Nanobody variants against an alphaproteobacterial oxidoreductase

The target is an oxidoreductase from Alphaproteobacteria, or possibly one domain of it.

Target sequence: MTVIVTDTGFAPDDWTEGFVALGAANDAEALDVPSDADPNQIPICDGLHMVRIDFPSSADGRGFTIARALRLRGYTGRLRARGHVLADQYAMARRCGFDEVEIDASLAKRQPAEQWQFRANWQAHDYQNRLRGAATG

The site is mostly helical, and the binder is a nanobody with three variable loops, CDR1 to CDR3.

Starting design: ELQLVESGGGLVQAGGSLTVSCAASGDISSADFVGWSRQAPGKERELVAEILRGGGAIYADTVKGRFTISRDNAKNTLYLQMNSLKPEDTAMYYCAAESLSPYGSTVHWGQGTQVTVSG

At the site, the target mixes nonpolar residues, such as F64, L72, M92 and F118, with the positively charged R68 and R95. Numbering is sequential along each chain and follows no antibody scheme. All structures and outcomes here are computed, and none is measured in an experiment. Each trial makes replacements in the best binder so far, called the reference, which is initially the starting design.

Trial 1. R53Q/G56Y removes a positive charge from CDR2 and adds an aromatic ring. The starting design cannot be placed reliably on the target, so the old residues' contacts are unknown. The variant ranks worse. Its own placement is also uncertain, leaving no structural explanation.

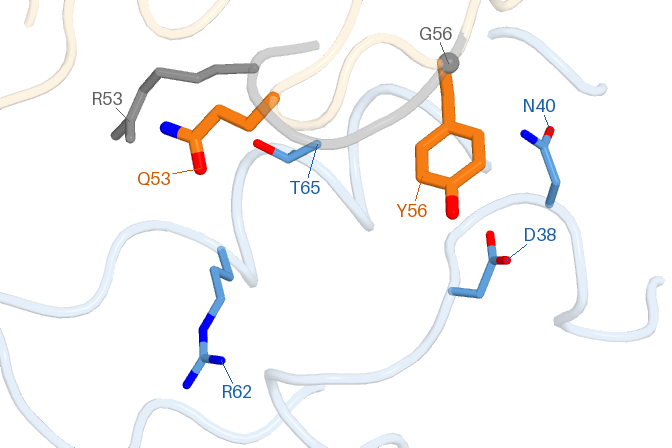
R53Q/G56Y with the old binder overlaid on the new pose, showing old side chains in gray, new ones in orange and target D38, N40, R62 and T65 in blue. The close-ups each come from a single predicted structure, whose polar contacts are dashed; the description keeps to bonds found in a majority of the models.

Trial 2. G56Y is made alone, replacing a glycine with no known partner. Predicted affinity falls. No dependable binding mode emerges, but the tyrosine is evidently unfavorable in this background even without R53Q.

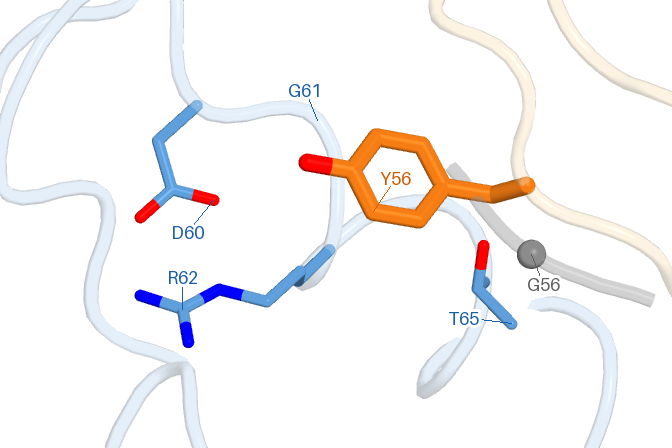
G56Y with target D60, G61, R62 and T65.

Trial 3. R53Y/S105A puts a ring in CDR2 and removes a hydroxyl from CDR3, at positions whose contacts are undetermined. The pair is predicted to be damaging. The complex remains ill defined, and neither replacement can be blamed individually.

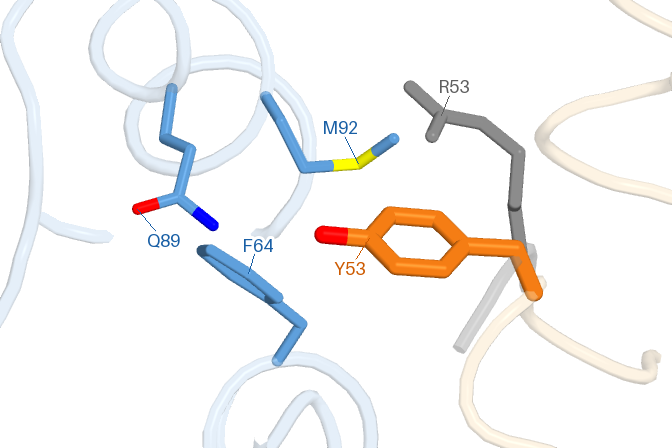
R53Y with target F64, Q89 and M92.

Trial 4. F33Y adds a hydroxyl to a CDR1 ring whose surroundings are uncertain. The change is computed to be unfavorable. The position may prefer a wholly nonpolar ring, though there is no trustworthy pose to check this against.

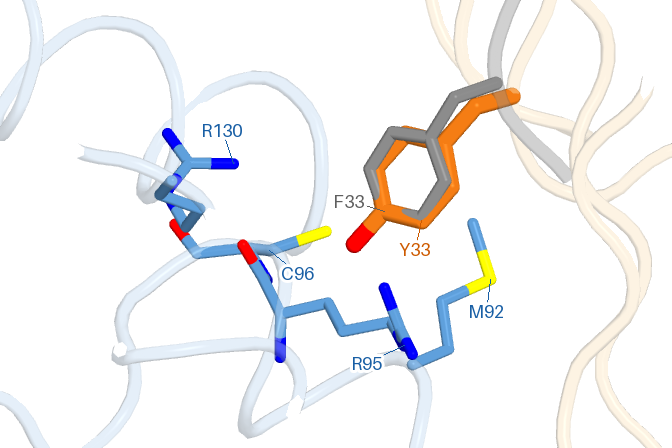
F33Y with target M92, R95, C96 and R130.

Trial 5. G56H/A57S makes two small CDR2 residues, neither with assignable contacts, larger and more polar. The variant is expected to be a weaker binder, and its orientation is unresolved. As with G56Y, losing glycine's backbone freedom is one possible cost.

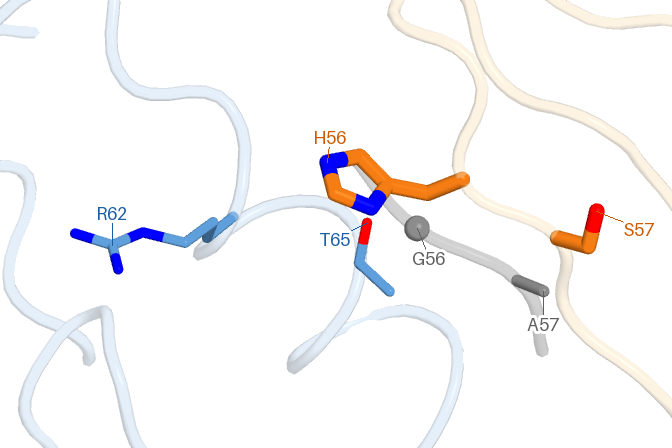
G56H/A57S with target R62 and T65.

Trial 6. L100W enlarges a nonpolar CDR3 residue with no established partners. It ranks worse. Tryptophan may be too bulky, but the modelled complex is too uncertain to show this.

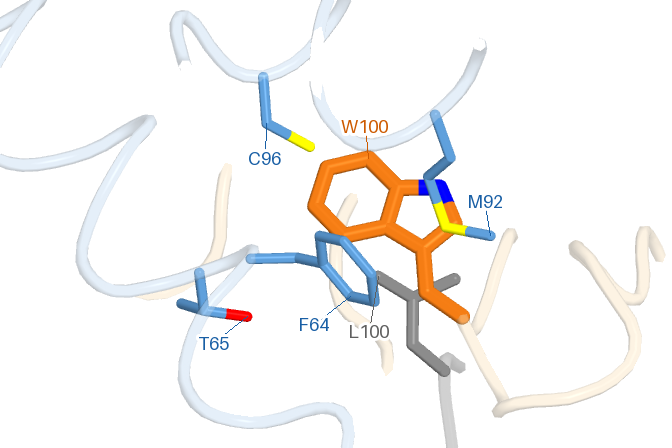
L100W with target F64, T65, M92 and C96, the old binder overlaid on the new pose.

Trial 7. G54Y/G56T replaces two CDR2 glycines whose contacts are unknown. Predicted affinity falls, and the binder still lacks a reliable placement. Every variant that gives up G56 has fared poorly, although only G56Y isolates that position.

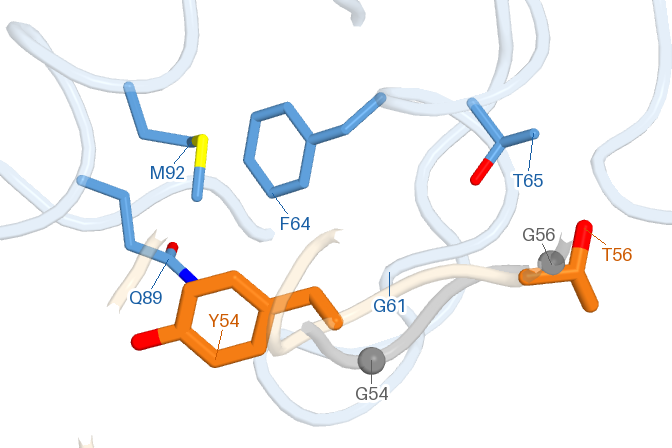
G54Y/G56T with target G61, F64, T65, Q89 and M92.

Trial 8. L52G/E98R removes a CDR2 side chain and reverses a CDR3 charge, with no contacts known for either old residue. The combination is computed to be unfavorable. There is no credible pose to explain why, and the starting design remains the reference.

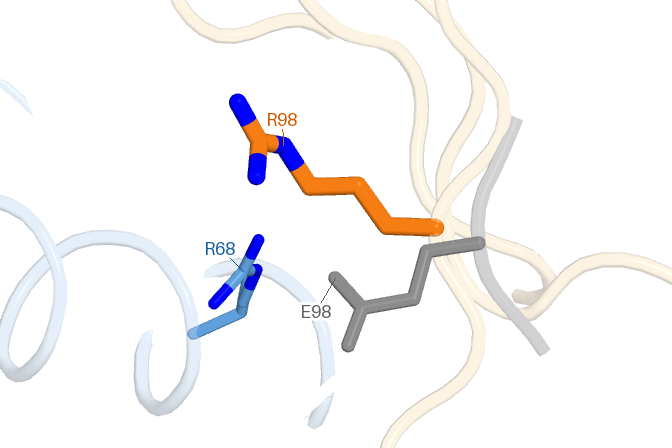
E98R with target R68, the old binder overlaid on the new pose.

Trial 9. R53P/V107K puts proline in CDR2 and lysine in CDR3, again where the old contacts are undetermined. The variant ranks far better and becomes the reference. It has a well-defined pose, with P53 resting against target F64 and M92. K107 lies near target R95, a pairing of like charges that offers no obvious benefit. Proline may stiffen the loop while presenting a compact nonpolar surface, which the earlier glutamine and tyrosine would not do. The replacements come together, however, so neither can take sole credit.

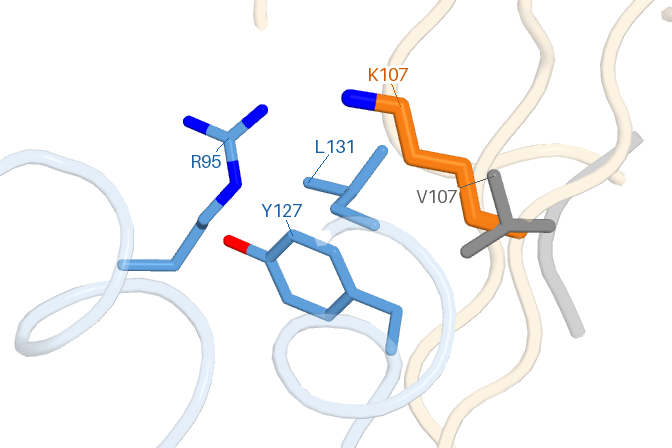
V107K with target R95, Y127 and L131.

Trial 10. L52D/T106Q changes a CDR2 leucine lying against target T65 and R68, and a CDR3 threonine with no persistent contact. The pair is predicted to be severely damaging, and the defined pose is lost. Aspartate might seem a natural partner for R68, but losing leucine's packing and burying a charge could outweigh any attraction. T106Q may also contribute.

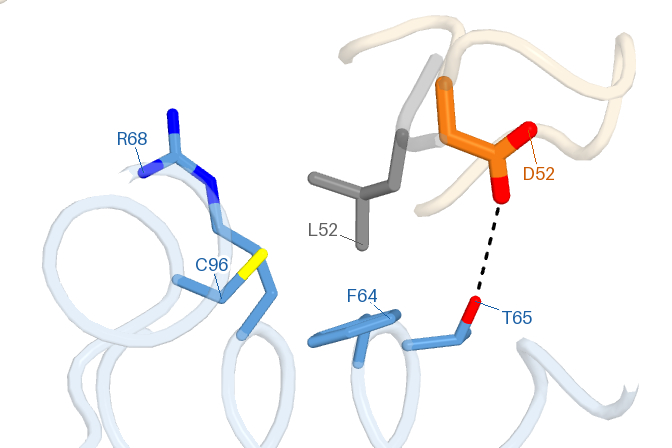
L52D with target F64, T65, R68 and C96.

Trial 11. I58V shortens a CDR2 side chain that touches target R68 and L72. Predicted affinity rises, and the replacement is carried forward. Valine keeps those partners and also meets target A69, suggesting that the smaller group sits more snugly against the helix.

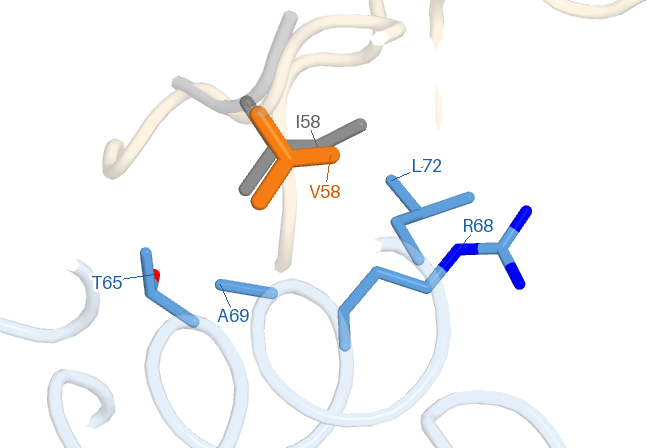
I58V with target T65, R68, A69 and L72.

Trial 12. L52V/L100V shortens two leucines. In CDR2, L52 contacts target T65 and R68, while in CDR3, L100 contacts target A91, M92 and R95. The variant is expected to be a weaker binder and is set aside. Both valines retain those partners. Elsewhere, binder F33 gains contact with target M92, and binder P102 loses contact with target F118. The shorter side chains may fill the interface less well and shift the loops, but their effects cannot be separated.

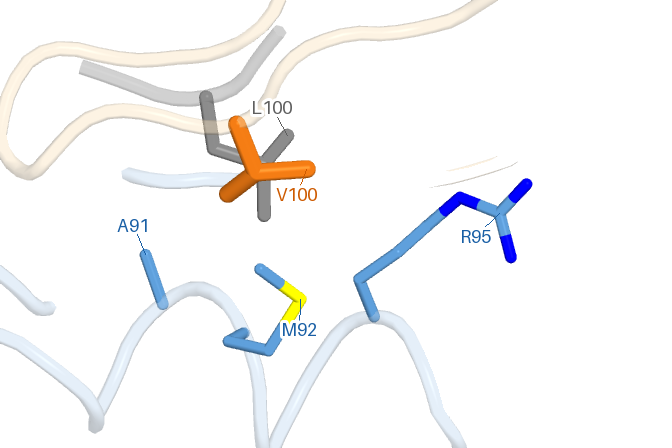
L100V with target A91, M92 and R95.

Trial 13. G54F adds an aromatic ring at a CDR2 position that makes no lasting contact. It is predicted to be advantageous and joins the reference. F54 nestles against target A59, G61, F64 and M92, and binder L52 now reaches target C96. The ring probably covers nonpolar surface that glycine leaves exposed. The similar G54Y belongs to a losing variant in trial 7, but it carries a hydroxyl, comes with G56T and sits in a binder without a settled pose.

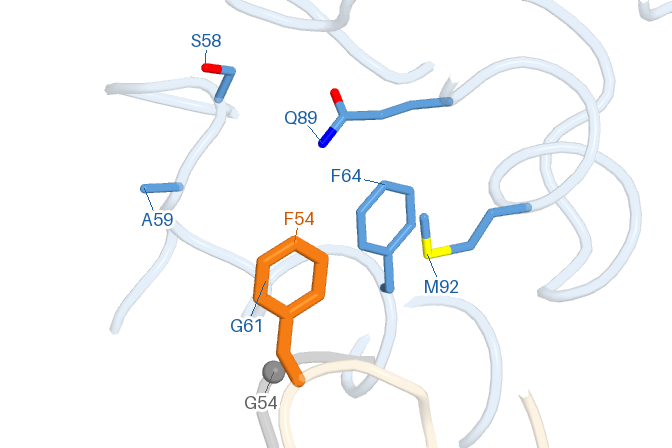
G54F with target S58, A59, G61, F64, Q89 and M92.

Trial 14. A57I/S101R changes a CDR2 alanine that only grazes target T65 and a CDR3 serine with no regular partner. The pair is computed to be favorable, and both replacements are kept. I57 still just brushes T65, and R101 finds no stable contact, so their own contacts do not explain the gain. Binder Y103 now meets target F118, while binder L52 leaves target C96. An indirect effect on loop shape is possible.

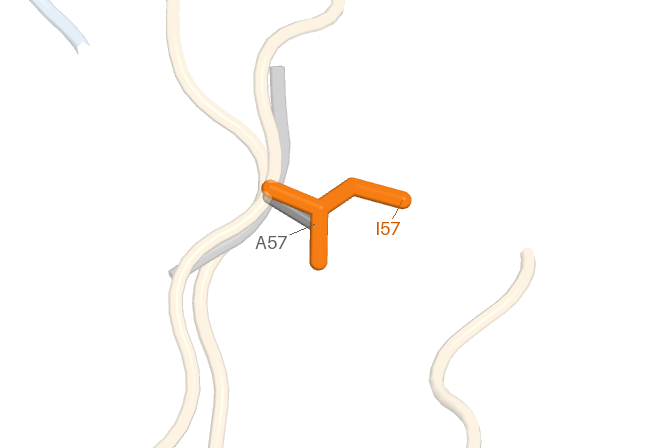
A57I, with no target residue near enough to be drawn.

Trial 15. E50D shortens an acidic CDR2 residue that forms salt bridges with target R68 and R95. The variant ranks worse, so glutamate stays. Aspartate holds the bridge to R68 but loses the one to R95. Since the charge is unchanged, shorter reach is the likely cause.

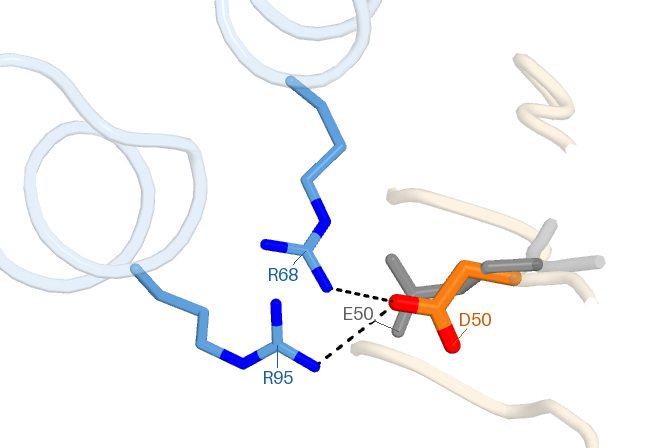
E50D with target R68 and R95.

Trial 16. Y103I exchanges a CDR3 ring that leans on target F118 for a branched aliphatic group. It is predicted to be tolerated, ranking about level with the reference, which keeps its tyrosine. Isoleucine also touches F118, so this contact does not appear to require a ring.

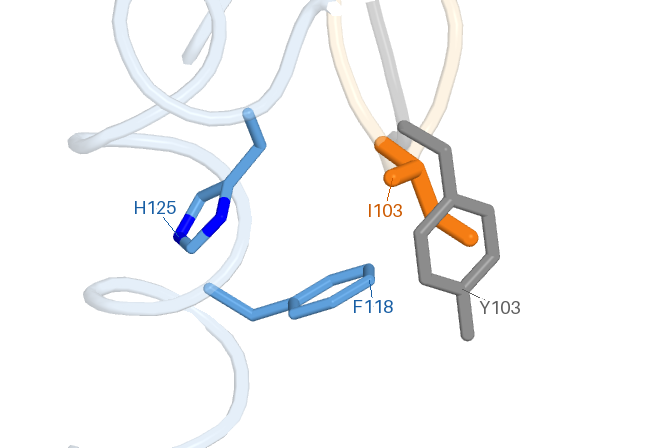
Y103I with target F118 and H125.

The best design is that of trial 14. It carries R53P/G54F/A57I/I58V/S101R/V107K, ranks far better than the start and has a confidently predicted interface.

Final design: ELQLVESGGGLVQAGGSLTVSCAASGDISSADFVGWSRQAPGKERELVAEILPFGGIVYADTVKGRFTISRDNAKNTLYLQMNSLKPEDTAMYYCAAESLRPYGSTKHWGQGTQVTVSG

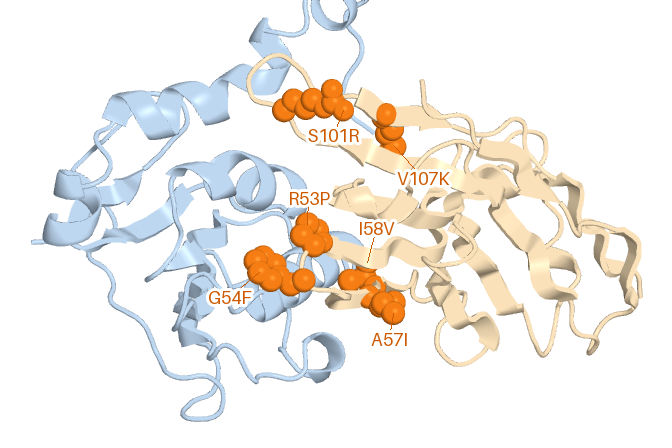
The whole final complex, with the target in pale blue, the binder in pale orange and side chains that differ from the start as orange spheres.

The predictions favor a binder that covers the target's nonpolar surface with closely fitting side chains. Binder P53 and F54 supply a compact residue and an aromatic ring around target M92, with F54 extending to F64. Leucines appear to suit binder position 52, against target F64 and R68, and position 100, against A91, M92 and R95. A small valine at 58 fits beside target A69 and L72, and binder F33 covers target R95 and C96. Binder P102 and Y103 meet target F118, where isoleucine at 103 does about as well. The framework adds untested contacts: L47 touches target L72, and K64 hydrogen-bonds to target N40.

The predictions also favor acidic side chains long enough to reach the target's arginines: binder E50 pairs with R68 and R95, and binder E98 with R95. They argue against shortening E50 and, less cleanly because the replacements come in pairs, against shrinking the leucines, putting a charge at 52 or reversing the charge at 98. F33Y, L100W and replacements of G56 also look best avoided, though that evidence comes only from variants whose placement on the target is uncertain.